# Redesigning a minibinder along the edge of a dehydratase

Our target is a putative (3R)-hydroxymyristoyl-acyl-carrier-protein dehydratase from Pseudomonadota: MPLDRDWIAQRIPHAGAMCLLDRVLTWDAGRLRCVAVSHLSPGNPLRAGGRLSVVCGIEYAAQATAVHGALRSAGEGEAPRSGFLVSVRDVEFHVRRLDTLDGDLVVEVECLTGDGNDALYRFRLLAADGRELLTGRLAVRLDAEAGEGGVKP

Our starting point is a 65-residue minibinder: MQEFKYDDKDGTVKVILDKKKNRLDVEVKSKGDLASIRIFEKDGKNYLRIYFKKTKKVLVIELKN

Computed backbone of the complex, before any changes:
């Protein structure tokens, strides 16, 4: 089964145009690599003044960690647990905008540590040619009650 | 450089966006059960939205990028 946009949209709380990712390329217990094309869309809901700021790439990375968490839970035979983004650290950006890229956006996340309730990820957003655009770390808090991960505040 | 600090009974928030050093940090510590961080657009600007689940408190900070 391809892990495409429809599959992703069913596993993360982001609906419609807010589902920023297009498909999963590879994944294992420690990492996920996926692709987005929504940075090229004029209808991207994160565009401000017609531009998609590089800092919006954090939302891309957060969605990738949610996808990775869903895949890990299924592979371990465990009930899915919802995650909340609780910190963003050491972010470095090397471009100002994502909407000016030529081609696909590659999103990589790697789980660095995790215990029962917390996970720390490293993330990278790359251009199609492998150039780093945005890097950093995310901390995600996992909640035992699956329904809370889909709560919109 | 943009810096925002918030500290009260719901928790603490620290946001640093340094456009000259091309760095961003956002840290949230909830004194309740859960908090979350989102980025969204409104009226041509990007914002950071922080939600404290227990108290339903919402903080909105403009990201001047």

The site centres on the target's strand residues from F84 to F93, with a helix from V54 to E59 and a loop around L46 nearby. Binder strands 3 and 4 form backbone hydrogen bonds with that stretch, much as strands do within a sheet. The structures and binding outcomes we will see are all predictions, with no measurements behind them.

Each trial makes replacements in the binder and is compared with the parent sequence, the best design up to that point.

## 1. N22→G + N65→Q

This pair is predicted to bind better, and it becomes the parent sequence. Binder position 22, on strand 3, gives up its packing against target F93 but keeps their backbone hydrogen bond. At the binder's tail, the longer glutamine preserves a hydrogen bond to target S53. Glycine may ease the backbone geometry, though we cannot assign the gain to either replacement.

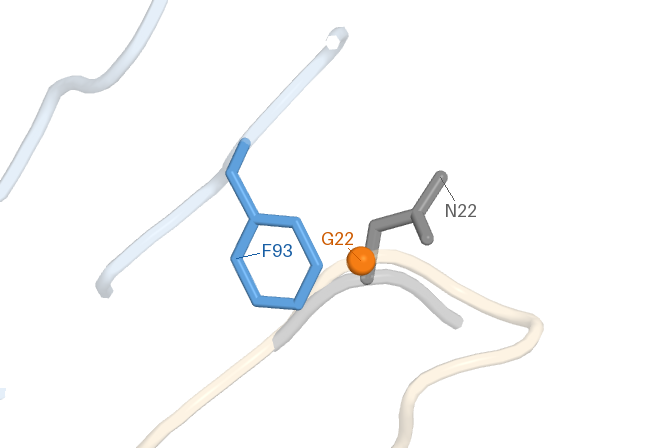
N22→G beside target F93, with the old side chain in gray, the new residue in orange and the target in blue. These views use one predicted model apiece and draw its polar contacts as dashes; some don't hold up in repeat predictions, and the text doesn't count them.

## 2. G22→N + I37→Y

Predicted binding is far worse, and the complex cannot be placed reliably. The starting design bound in the model with asparagine at 22, so suspicion falls on tyrosine. Binder I37, on strand 4, pairs with the backbone of target L85 and packs against L85, V86 and S87, where a large ring may not fit.

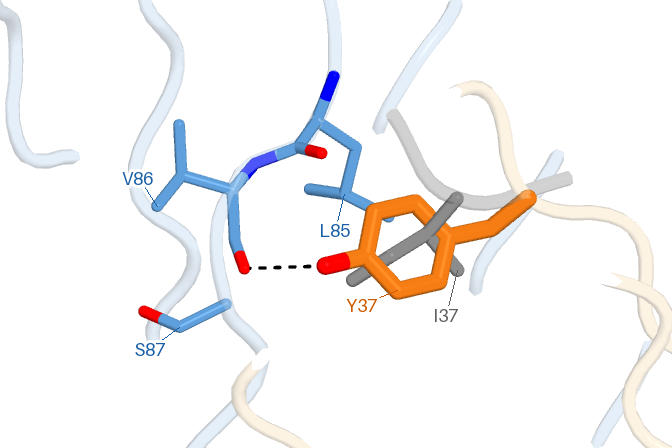
I37→Y with target L85, V86 and S87.

## 3. K19→R + D25→P

The variant is predicted to bind much worse, with no trustworthy model of the complex. Binder K19 lies in a loop and only grazes the target, whereas D25, on strand 3, hydrogen-bonds to the backbone of target D90. Proline lacks a backbone NH and tends to disrupt strand pairing, making it the likelier cause.

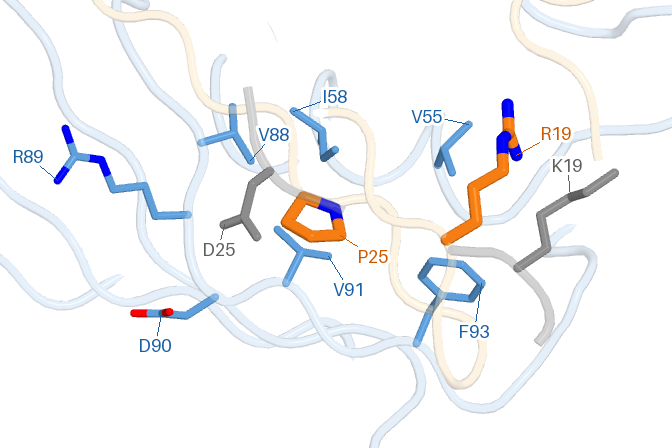
D25→P + K19→R laid onto the parent's pose, with target residues including V88, R89, D90 and V91.

## 4. V26→L + R38→Y

Together these are predicted to be deleterious. Leucine keeps the backbone bond to target V88 and adds packing there. On strand 4, however, tyrosine loses arginine's hydrogen bond to target H14 and its packing on V151 and P153. Neighbouring binder I39 also lets go of target I58 and E59, so the losses plausibly outweigh the gain.

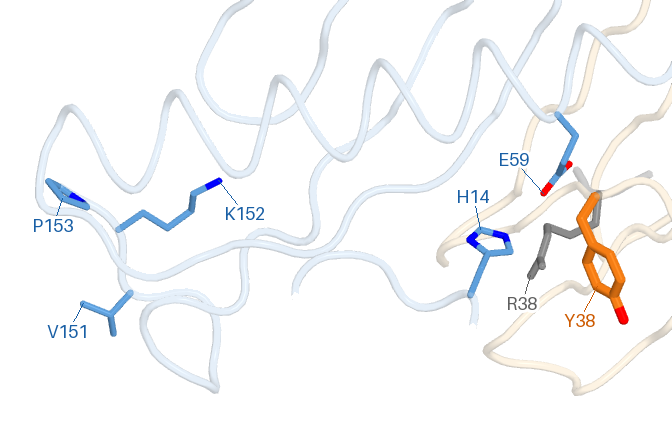
R38→Y with target H14, E59, V151, K152 and P153.

## 5. L63→M

This replacement is predicted to be neutral, and the parent sequence stays. Flexible methionine, in the binder's tail, packs on target V55, which leucine only brushes, and binder I39 gains contact with target C56. Extra contact does not necessarily bring an advantage.

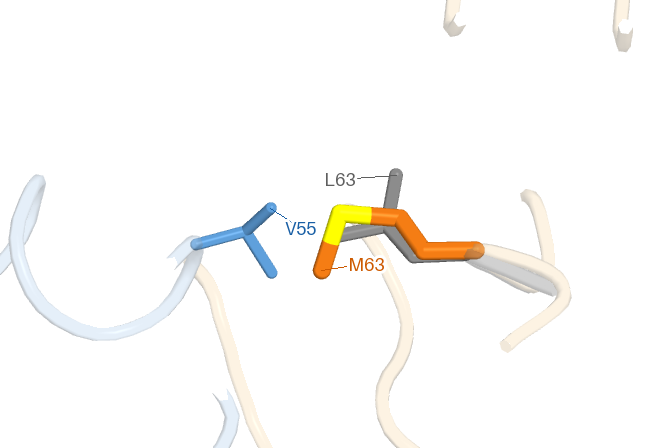
L63→M beside target V55.

## 6. D18→S + D25→N

The prediction is for far worse binding. Asparagine keeps the bond to the backbone of target D90 and removes a close pairing of negative charges, while position 18, on strand 2, loses a faint contact with target F93. Around them, binder L24 trades packing on target V91 for F93, binder L17 leaves F93, and binder I39 loses its bond to target E59. Either replacement might cause this rearrangement.

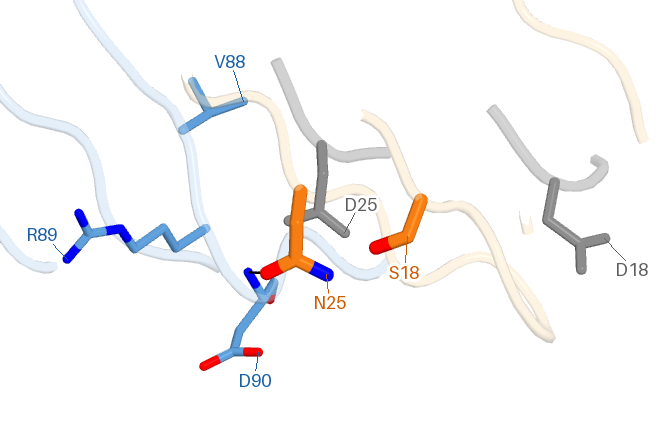
D25→N + D18→S with target V88, R89 and D90.

## 7. S36→N + N46→H

This combination is predicted to bind worse. On strand 4, asparagine still packs on target F84 and adds hydrogen bonds to the target backbone at L85, K152 and P153. On strand 5, histidine retains the bond to the backbone of target L46 and adds packing on A48 and C56. These gains leave the decline unexplained.

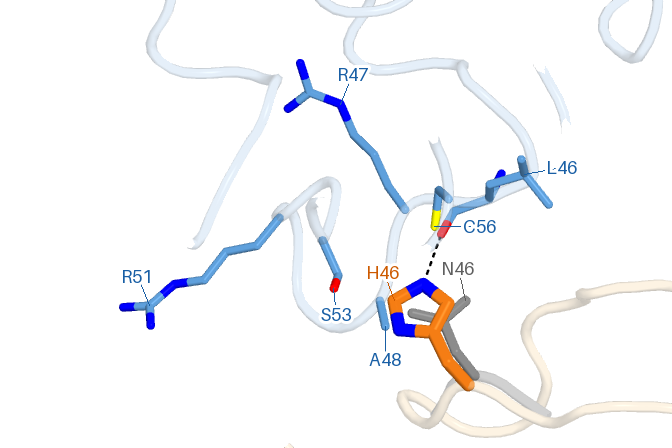
N46→H among target residues including L46, A48 and C56.

## 8. A35→P

Proline here is predicted to be beneficial, and we carry it forward. Alanine scarcely reaches target L85 and V86, but the proline ring packs on V86, and binder V26 now packs on target V88. Position 35 sits at the start of strand 4, where proline may stiffen the backbone without interrupting the pairing.

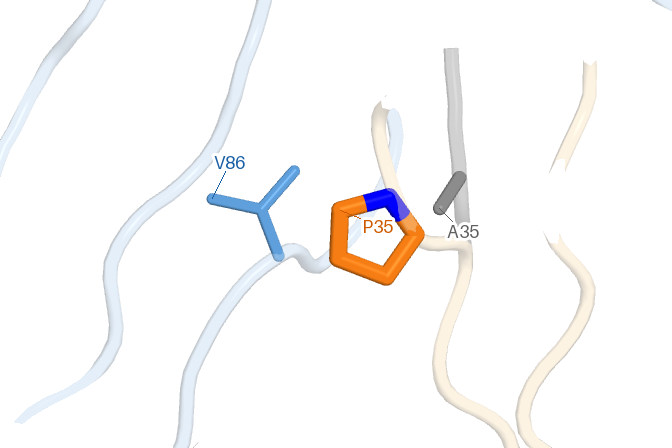
A35→P beside target V86.

## 9. L24→I + K56→H

These replacements are predicted to be strongly deleterious. On strand 3, isoleucine keeps leucine's backbone bond and packing with target V91, and also reaches target V55, I58 and F93. Binder position 56, on strand 6, has no lasting target contact in either form. The contacts offer no explanation, though isoleucine's branch near the backbone might strain the fit.

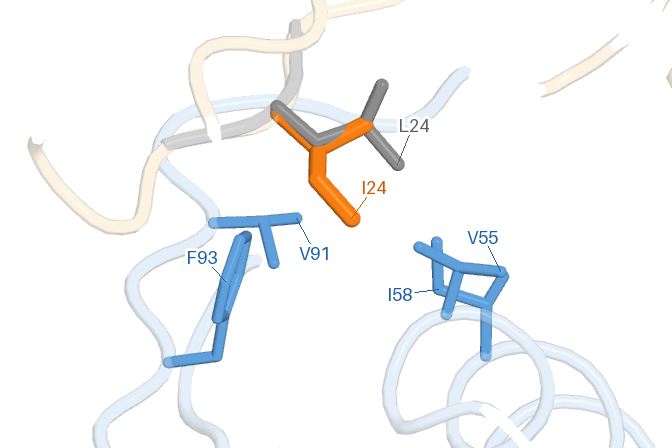
L24→I among target V55, I58, V91 and F93.

## 10. N46→H + Y51→R

Binding is predicted to be worse. Histidine keeps the hydrogen bond to target L46 and adds packing on target A48, S53 and C56. Binder position 51, also on strand 5, makes no consistent target contact before or after. Histidine has now appeared in two unfavourable pairs, which is suggestive but does not isolate it.

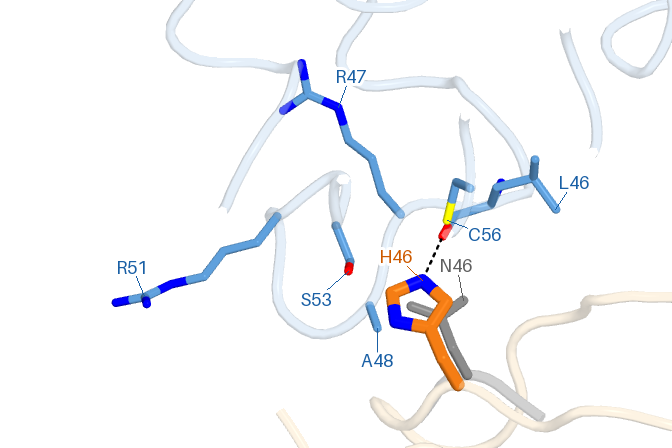
N46→H with target residues including L46, A48, S53 and C56.

## 11. L24→Y + K56→L

Here the predicted result is far worse binding, with no dependable placement on the target. Binder K56 has no regular contact to lose, while L24 sits against target V91. Tyrosine may be too bulky there, although both trials at 24 also change 56, so an effect on the binder's own fold remains possible.

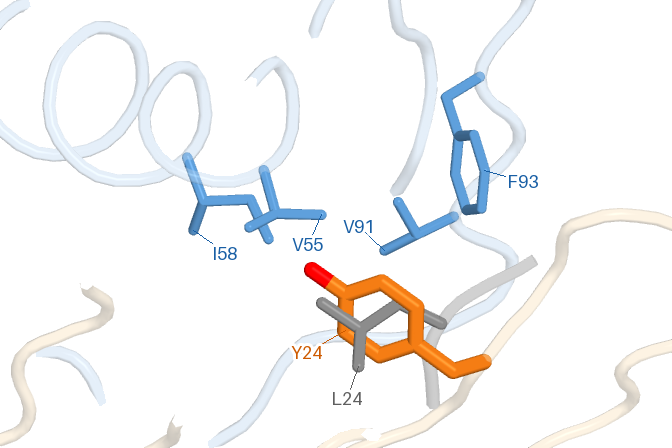
L24→Y with target V55, I58, V91 and F93.

## 12. K19→A + S36→N

This variant is predicted to bind better and becomes the parent sequence. Alanine, like lysine, just skims target F93. Asparagine keeps the packing on target F84 and adds a hydrogen bond to the backbone of L85, which its longer amide side chain is well suited to reach. Binder K53 also gains packing on target F84, and binder Q65 bonds to the backbone of target R96. Asparagine is the more visible contributor, but alanine may matter too.

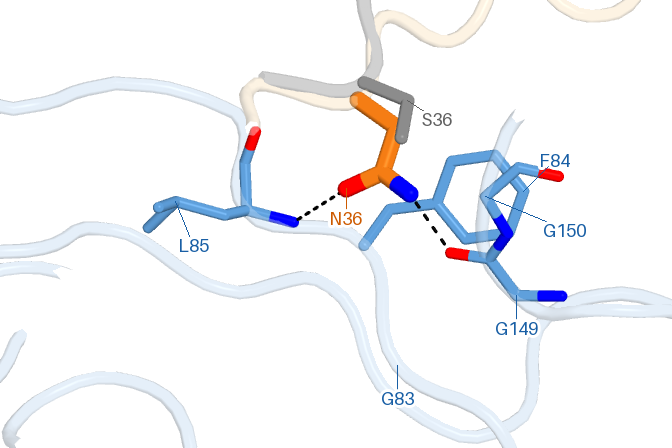
S36→N with target residues including F84 and L85.

## 13. N46→H + V58→T

The pair is predicted to be deleterious. Histidine again adds packing on target A48, S53 and C56, while binder position 58, on strand 6, stays clear of the target. The contacts just gained by binder N36, K53 and Q65 disappear, suggesting that local gains cost contacts farther away.

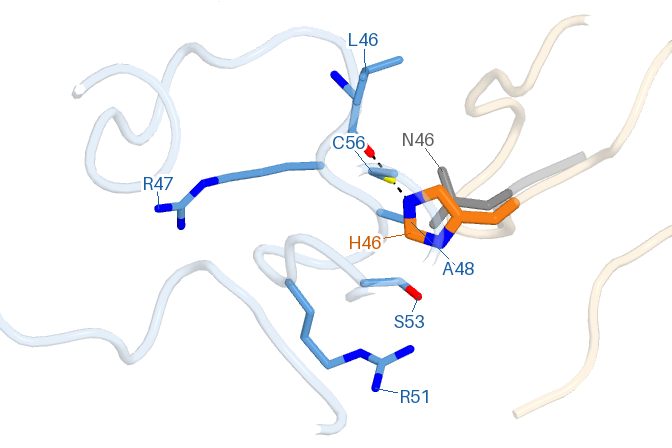
N46→H beside target residues including L46, A48, S53 and C56.

## 14. D18→T

This single replacement is predicted to bind far worse. Binder D18 hardly meets target F93 and threonine has no sustained contact, yet the binder shifts position. As in trial 6, binder L17, L24 and I39 lose contacts with target F93, V91 and E59, respectively. We can infer that aspartate supports the binder's shape, perhaps at the adjoining turn, and that losing it could also account for trial 6.

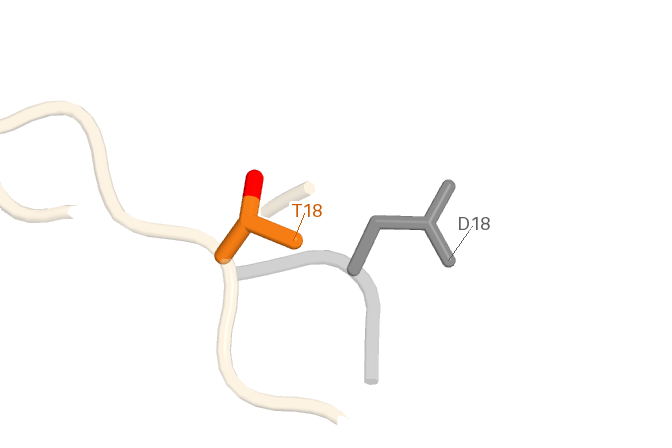
D18→T with the old binder laid onto the new pose, and no target residue near enough to draw.

## 15. D25→A + Q65→F

A large loss of binding is predicted. In this parent, binder D25 forms a salt bridge with target R89 as well as its bond to target D90. Alanine loses both, and the bridge from binder E27 to target R89 goes too. Phenylalanine exchanges glutamine's hydrogen bonds to target S53 and R96 for packing on V54, V55, F93 and R96. Hydrophobic contact apparently fails to compensate for the polar losses, though we cannot separate the two replacements.

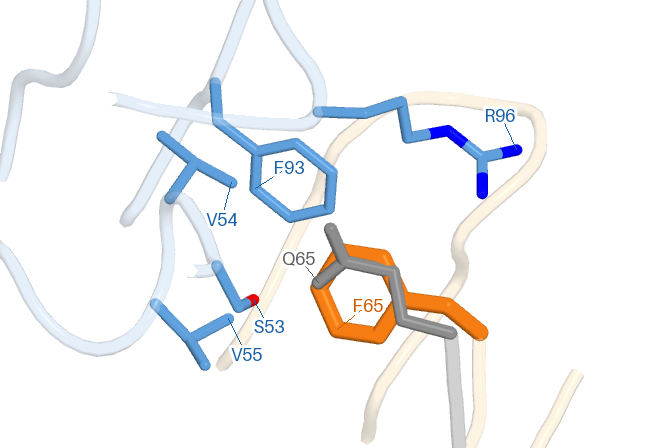
Q65→F among target S53, V54, V55, F93 and R96.

## 16. N46→H

On its own, histidine is predicted to bind worse. It retains the bond to target L46 and packs on target A48, S53 and C56, but binder N36 and Q65 lose their bonds to the target backbone. The ring may crowd this corner. It could explain the declines in trials 7, 10 and 13, whatever its partners contribute.

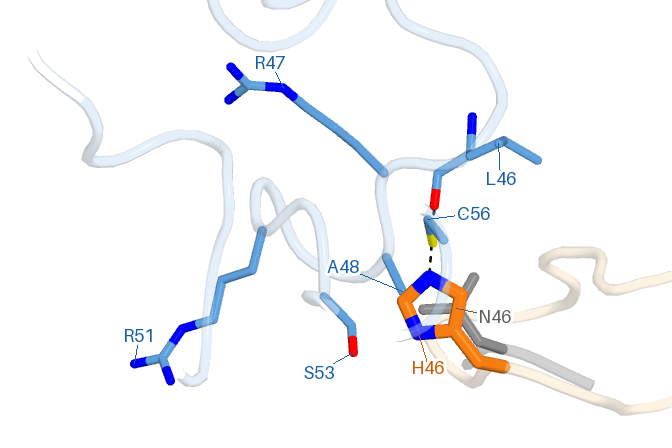
N46→H with target L46, R47, A48, R51, S53 and C56.

## 17. P35→L + V58→T

Worse binding is predicted for this pair. Leucine still packs on target V86, and threonine remains away from the target. Binder R23 gains a salt bridge with target E92, while binder D25 loses packing on target R89. Proline's advantage over alanine may therefore involve rigidity as well as contact, though threonine could share responsibility here.

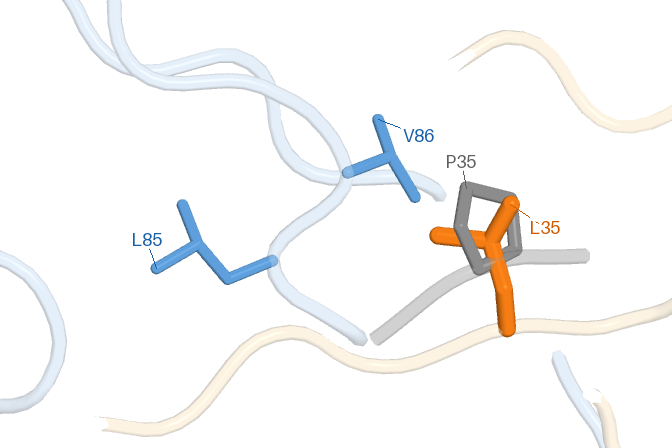
P35→L beside target L85 and V86.

## 18. E41→A + I50→V

These replacements are predicted to be neutral, so we keep the parent sequence. On strand 4, alanine maintains packing on target L46 but loses A48, while binder position 50, on strand 5, stays out of contact. Elsewhere, binder R49 gains packing on target P153 and binder K53 a salt bridge with target D143. Glutamate at 41 appears dispensable in this combination.

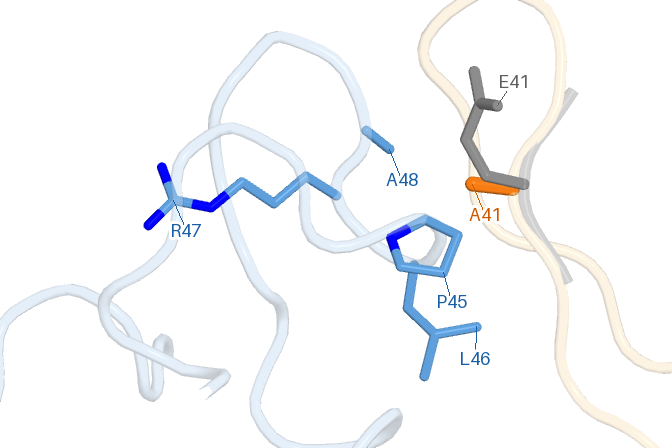
E41→A with target P45, L46, R47 and A48.

## What the predictions favor

The best design comes from trial 12 and carries K19→A + N22→G + A35→P + S36→N + N65→Q. It is predicted to bind far better than the start, with a confidently modelled interface.

Its sequence is: MQEFKYDDKDGTVKVILDAKKGRLDVEVKSKGDLPNIRIFEKDGKNYLRIYFKKTKKVLVIELKQ

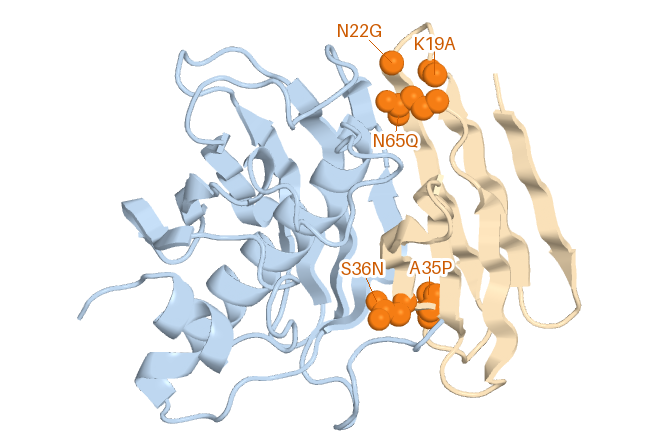
The final complex, with the target in pale blue, the binder in pale orange and side chains changed from the start as orange spheres.

The predictions favor a binder built around backbone pairing: binder G22, L24, V26 and I37 bond to target F93, V91, V88 and L85, respectively. Medium-sized aliphatic side chains suit the packing, with binder L24 on target V91, I37 along target L85 to V88, and I39 against the target helix. Proline at binder position 35 suits target V86.

Around that core, the favored design uses polar side chains. Binder D25 and E27 meet target R89, and binder R38 meets target E59. The amides of binder N36, N46 and Q65 accompany hydrogen bonds to the target backbone at L85, L46 and R96.

The clearest things to avoid are histidine at binder position 46 and the loss of D18, despite its minimal contact. Paired replacements also caution against proline or alanine at 25, isoleucine at 24, and aromatic rings at 24, 37, 38 or 65. In these predictions, preserving strand pairing and polar contacts tends to count for more than adding packing.